Editing a minibinder against a Dabb family protein

The surface this binder covers is a mostly helical patch on a Dabb family protein from Alphaproteobacteria. It mixes acidic and nonpolar side chains and adjoins a few strand residues.

Target sequence: MIGDRSLRLPASGGFMEKETDISCKYFAHMVFFQLLDLSDPAVDAFLDYCVRYLSGHDGQVHFSLGLRAVNIHRDVSDSSFDVAMHIVFKNRGKYDDYAASQQHADFITDTAGMSTGRRVSDSYIERAVVGLP

Starting binder, 73 residues: MKEGFRALLAEDPAFIAELIRFKDDHPEAFTAGQFPSPGVEAEYERLMTEALRKAAEHGLSPADLEWYLENQV

Modelled complex:
């Protein structure tokens, strides 16, 4: 009985196979802000600035903002931030355009002094079980 | 300063994107006490010479440019 085996292509290599590379992967950009003023009006104003300047950029497939879940006390849960921003871009190039955009520069200048610190976590998405829009 | 950044970014957004990407990829070039490779050092000099020239054309000091690069979100 001849078993089914995948054919191996020879290393003759005249054709470029189209492979997934990091330049084509969705890029997740997550920013965790510490705020100077934690009053409800100040937090709401900061969230409004984030939406106004940082959402709606070309190639954004997701944008959301959250407040730290202050009721979570696990050892591995980061408690050093106040606001989480979650952005997914279609690729790294769209993130690069966002970073160099006028709206992004305006956010930096218009919110100066509202945030006392931030941490950024960037990743290339390797698996997506719930579809991105 | 805000008007200067608006003009800088309107002039050449692709260059600004290149500069930001280089800083993201090679933070050792921007850190005292670090020793970038000769190729990274050469690229740092090229990008920063041009960035400072462009910034000065729009009234931005070296400190203004540093603040912008350090405050990316």

Every structure and every effect on binding described here is computed rather than measured. Each step edits the parent, the best design so far, and its edits carry forward only if the result becomes the new parent. Edited residues always belong to the binder, and the partners they touch to the target.

What do K2H, E70Q and Q72W do? Lys2 forms a salt bridge with Asp110, the Glu70 and Gln72 backbones hydrogen-bond to Arg118, and Gln72 rests against His104. Predicted affinity falls sharply. No reliable pose emerges, perhaps because histidine weakens the charge pairing or tryptophan crowds the binder's tail.

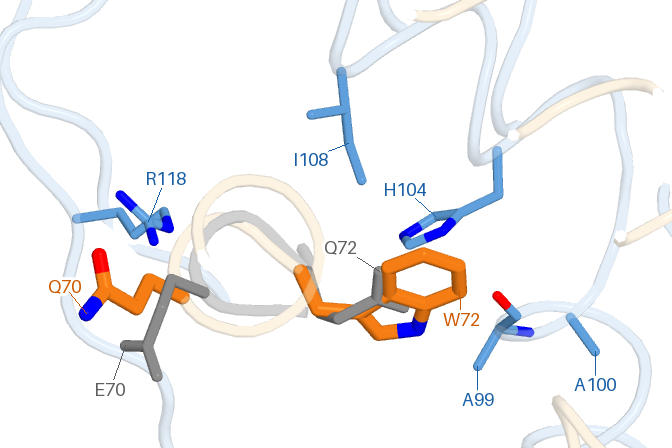
Q72W and E70Q near target His104 and Arg118, with old side chains gray, new ones orange and target residues blue. Here and below, any dashes link polar atoms that lie close in one sampled model; the text goes by what most predictions agree on, which may be fewer bonds.

How do R6K, A17E and E70I fare? Arg6 pairs with Asp106, Ala17 grazes Asp96 and Ala100, and Glu70 bonds to Arg118. The predicted loss is large, and the binder's placement is uncertain. Glu17 may bring negative charge too near Asp96.

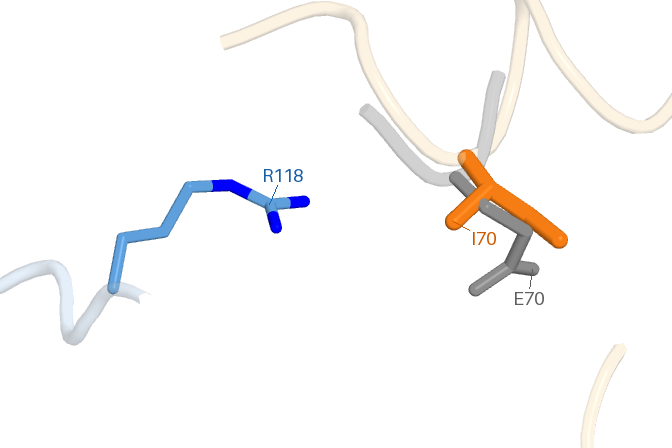
E70I, overlaid on the parent's pose, beside target Arg118.

What follows from L9S, R21D and V73L? Leu9 touches Ala100 and Gln102, Arg21 pairs with Asp96, and the terminal Val73 nestles among Phe33, His104 and Phe107. Predicted affinity decreases greatly. Without a dependable pose, lost packing, repulsion from Asp96 and terminal crowding are all possible causes.

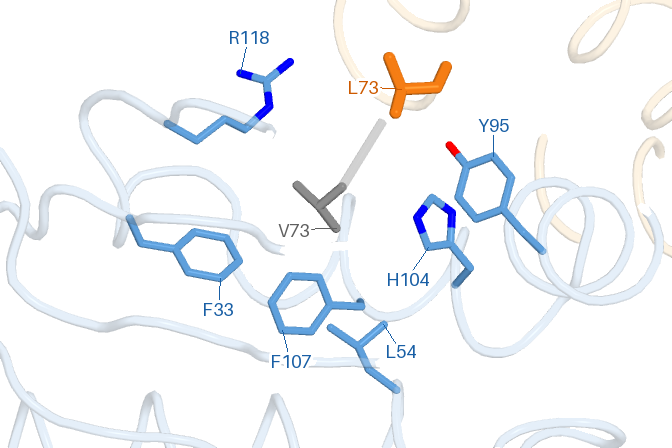
V73L, overlaid on the parent's pose, among target Phe33, His104 and Phe107.

What about R6N, L9N and W67L? Arg6 and Leu9 both meet Gln102, while Trp67, in the binder's last helix, covers Ile108, Thr109 and Ala112. A large predicted loss follows. The complex is unresolved, but asparagine cannot reproduce Arg6's salt bridge, and leucine offers less surface than tryptophan.

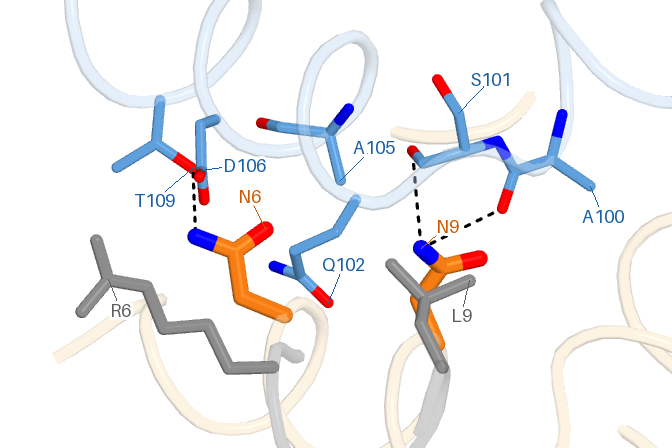
L9N and R6N near target Gln102 and Asp106.

How do L9F and D24H affect binding? Leu9, in the binder's first helix, lies against Ala100 and Gln102; Asp24, in its second, skims Arg92 and Tyr95. Predicted affinity rises, and this becomes the parent. In a shifted pose, Phe9 spans Ser101, Gln102 and Ala105, while His24 contacts Tyr95 and hydrogen-bonds to Asp96. Binder Val73 reaches Leu54, and binder Arg21 loses both its like-charge contact with Arg92 and its salt bridge to Asp96. The rings may cover this helical surface better, though neither edit can be credited alone.

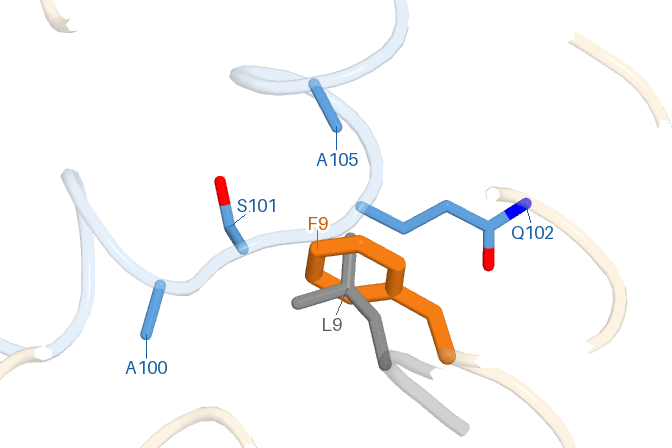
L9F beside target Ser101, Gln102 and Ala105.

What happens with K2P and R6A? Lys2 and Arg6 form salt bridges with Asp110 and Asp106. Predicted affinity falls steeply. Pro2 makes no lasting contact and Ala6 only brushes Gln102. Losing both bridges is the likely cause.

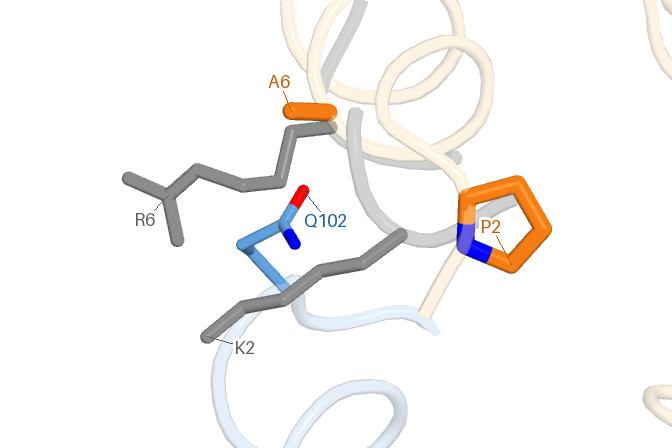
K2P and R6A near target Gln102, with the parent overlaid on the new pose.

Do D25E and E70D make a difference? Asp25 pairs with Arg92, and Glu70's backbone bonds to Arg118. They bring a large predicted loss. Asp70 keeps the backbone bond, but Glu25 hardly meets Arg92, suggesting that this salt bridge depends on side-chain length as well as charge.

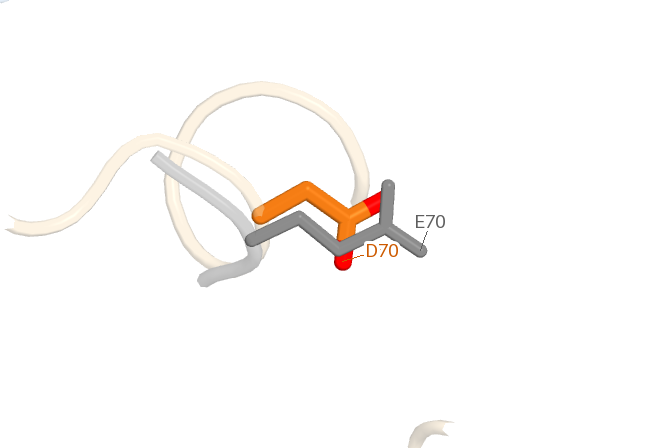
E70D, with no target residue close enough to draw.

What comes of E11K, A55F and W67F? Glu11 and Ala55 have no persistent partners, while Trp67 covers Ile108, Thr109 and Ala112. Predicted affinity increases, and all three edits enter the parent. Phe67 retains only Ile108, but binder Phe5 gains Thr109 and binder Arg21 bridges to Asp96 again. A smaller ring may let the binder settle better, although the other edits could contribute.

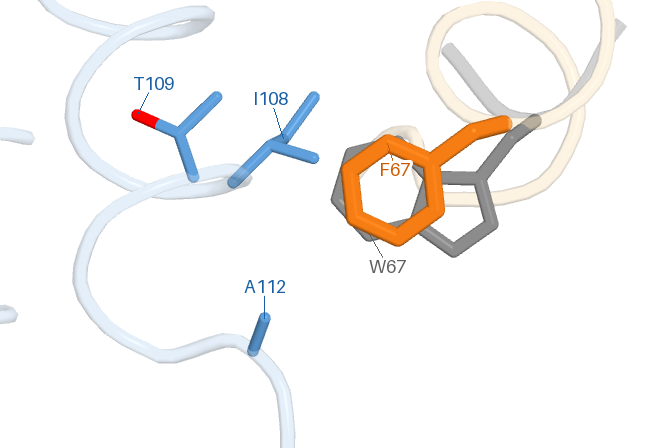
W67F beside target Ile108, Thr109 and Ala112.

How does the design respond to F9I and H24L? Phe9 spans Ser101, Gln102 and Ala105, and His24 hydrogen-bonds to Tyr95 and Asp96. Predicted affinity decreases sharply. Ile9 keeps only Gln102 and Leu24 only its packing against Tyr95, so reduced coverage and missing hydrogen bonds probably both matter.

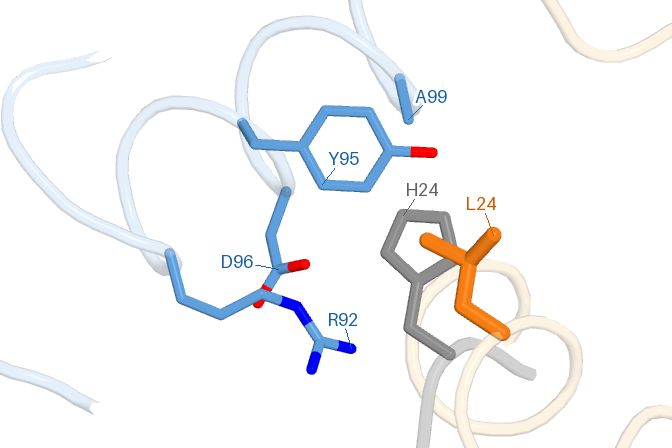
H24L beside target Tyr95 and Asp96.

What do F9H, I16K and E41R bring? Phe9 covers Gln102 and its neighbors, Ile16 touches Ala100, and Glu41 has no stable partner. The result is a large predicted loss, with no clear pose. Charged lysine is plausibly a poor match for Ala100's methyl group.

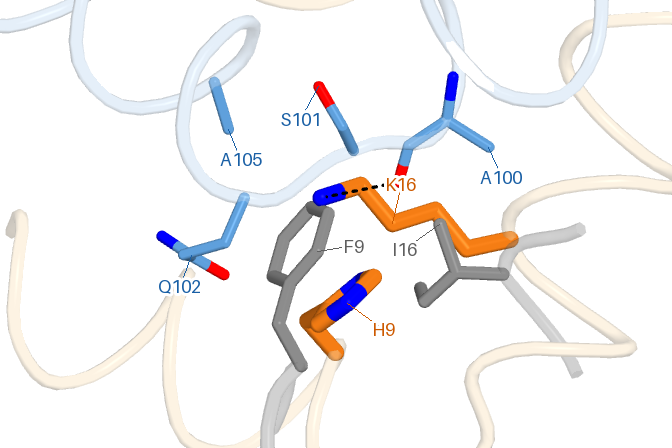
F9H and I16K near target Ala100 and Gln102.

Where do K2Q, R21N and F67Y lead? Lys2 pairs with Asp110, Arg21 pairs with Asp96, and Phe67 rests on Ile108. Predicted affinity falls a long way. Gln2 manages a hydrogen bond to Asp110, Asn21 scarcely reaches Asp96, and Tyr67 adds Ala112. The lost salt bridges may outweigh the added packing.

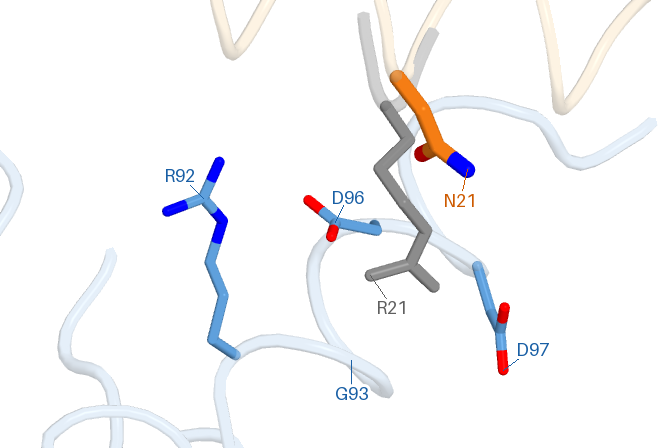
R21N near target Arg92 and Asp96.

What is the effect of R6Y and D25N? Arg6 bridges to Asp106, and Asp25 to Arg92. The predicted loss is substantial. Tyr6 lies against Gln102 and Asp106, and Asn25 hydrogen-bonds to Arg92. The partners remain, but neutral contacts apparently cannot replace the charge pairs.

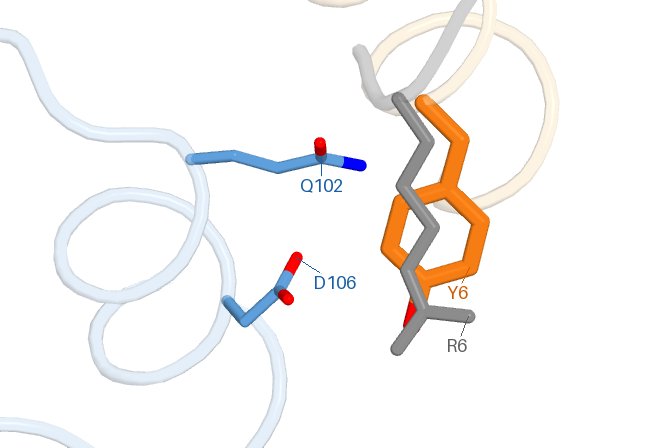
R6Y beside target Gln102 and Asp106.

How about K2Y, R21H and N71D? Lys2 and Arg21 pair with Asp110 and Asp96, while Asn71, in the tail, grazes Ile108 and Arg118. Predicted affinity decreases steeply, leaving no trustworthy pose. Removing two positive charges and adding a negative one probably suits this acidic surface poorly.

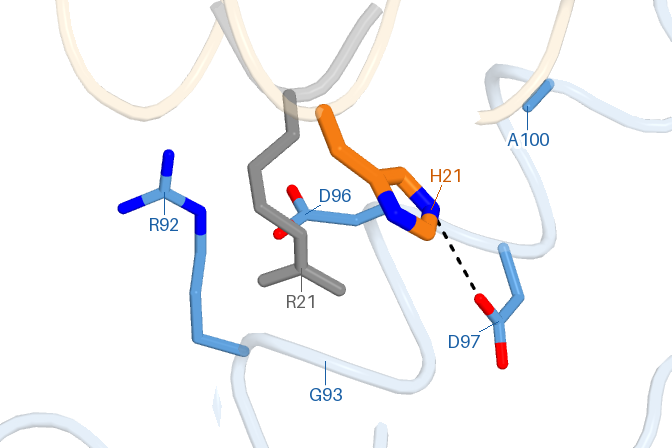
R21H near target Arg92 and Asp96.

What changes with R6L, F9H and R21K? The arginines bridge to Asp106 and Asp96, and Phe9 spans Ser101, Gln102 and Ala105. There is a large predicted loss. Leu6 and His9 hold only Gln102, and Lys21 just skims Arg92 and Asp96. Lost bridges and thinner packing likely share the blame.

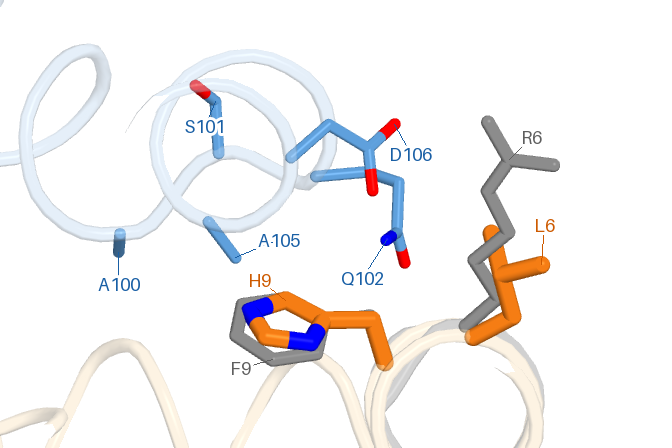
F9H and R6L near target Gln102, Ala105 and Asp106.

How do R6K, I16E and H24D turn out? Arg6 pairs with Asp106, Ile16 touches Ala100, and His24 bonds to Tyr95 and Asp96. Predicted affinity falls heavily. The pose is uncertain, but Asp96 may repel the new acids.

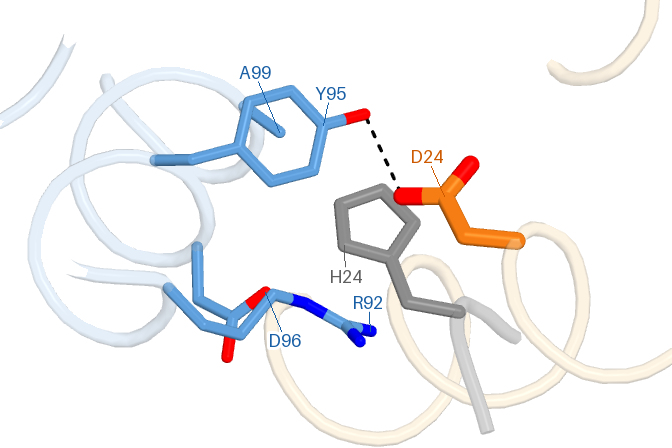
H24D beside target Tyr95 and Asp96.

What results from K2M, F9L and N71L? Lys2 pairs with Asp110, Phe9 covers Gln102 and its neighbors, and Asn71 brushes Ile108 and Arg118. A large predicted loss results, without a settled pose. Aliphatic side chains may be unable to replace the charge and the ring.

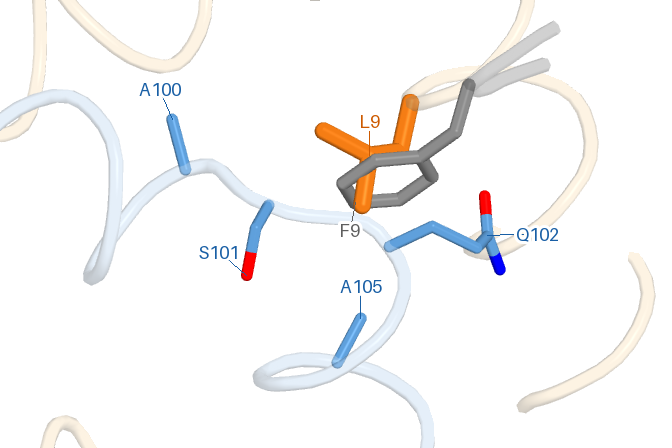
F9L beside target Ser101, Gln102 and Ala105.

And what of R6Y, D25R and F67L? Arg6 pairs with Asp106, Asp25 pairs with Arg92, and Phe67 touches Ile108. Predicted affinity decreases greatly. No reliable contacts can be read, though Arg25 would presumably repel target Arg92.

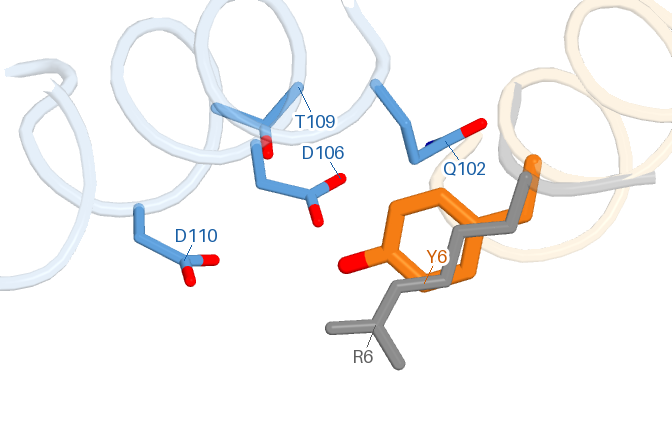
R6Y near target Gln102, Asp106 and Asp110.

Do M1R, G4A and Q34R make a difference? Met1 and Gln34, in loops, and Gly4, in the first helix, have no lasting target contacts. There is a predicted gain, making this the parent. Arg1 only grazes Thr109 and the other two still lack partners, so their own contacts explain little. Elsewhere, binder Lys2 gains a hydrogen bond to Tyr53 and contact with Asp106, and binder Phe67 regains Thr109. Alanine may steady the helix, and added positive charge may complement the target's acids.

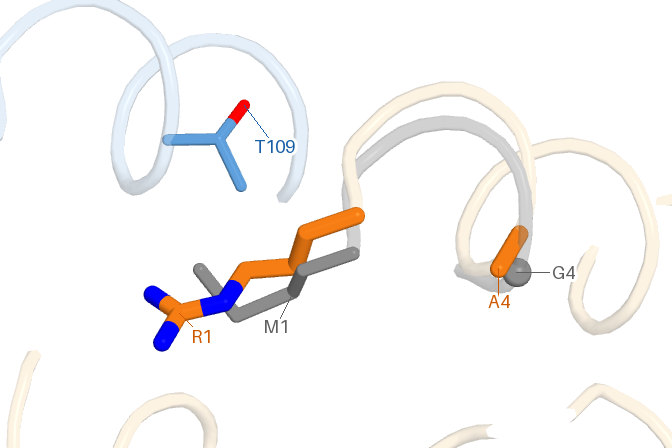
M1R and G4A, with target Thr109.

What do F5Y, F9S and F67W do? Phe5 touches Thr109, Phe9 spans Ser101, Gln102 and Ala105, and Phe67 covers Ile108, Thr109 and Ala112. Predicted affinity falls sharply, with no dependable pose. Tryptophan occupied position 67 in earlier parents, so losing the ring at 9 is a plausible but unproven cause.

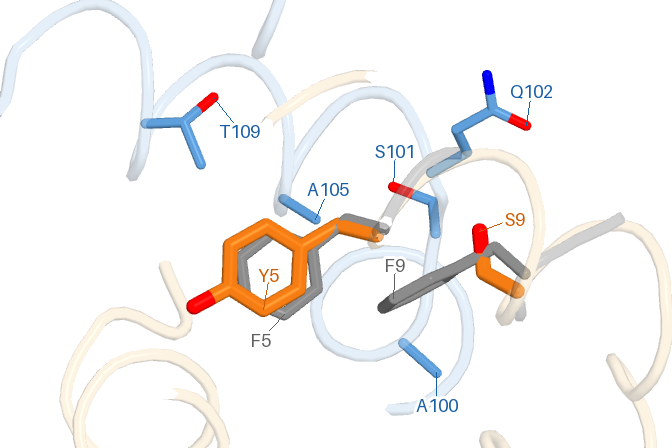
F9S and F5Y, overlaid on the parent's pose, near target Gln102 and Thr109.

The best design carries M1R, G4A, L9F, E11K, D24H, Q34R, A55F and W67F, for a large predicted gain in affinity over the start.

Final binder: RKEAFRALFAKDPAFIAELIRFKHDHPEAFTAGRFPSPGVEAEYERLMTEALRKFAEHGLSPADLEFYLENQV

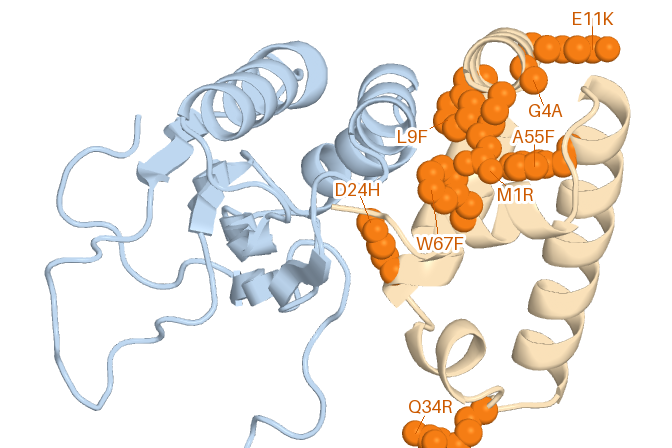
The final complex, with the target pale blue, the binder pale orange and side chains that differ from the start as orange spheres.

The predictions favor a binder that matches this target's charges: Lys2 for target Asp110, Arg6 for Asp106, Arg21 beside Asp96, and the short Asp25 for Arg92. They also favor rings, with binder Phe9 across Gln102 and Ala105, His24 against Tyr95 and Asp96, and Phe5, Phe67 and Tyr68 around Ile108 and Thr109. Binder Ile16 and Ile20 supply nonpolar cover around Ala100. At the far end, the binder's backbone bonds to Arg118, His29, Tyr98 and His104, while its Val73 sits among Phe33, Leu54 and Phe107.

Because edits come in groups, these preferences are inferences. The predictions disfavor designs that break the salt bridges, replace Phe9 with something smaller or polar, put charge at position 16, or add acids facing target Asp96.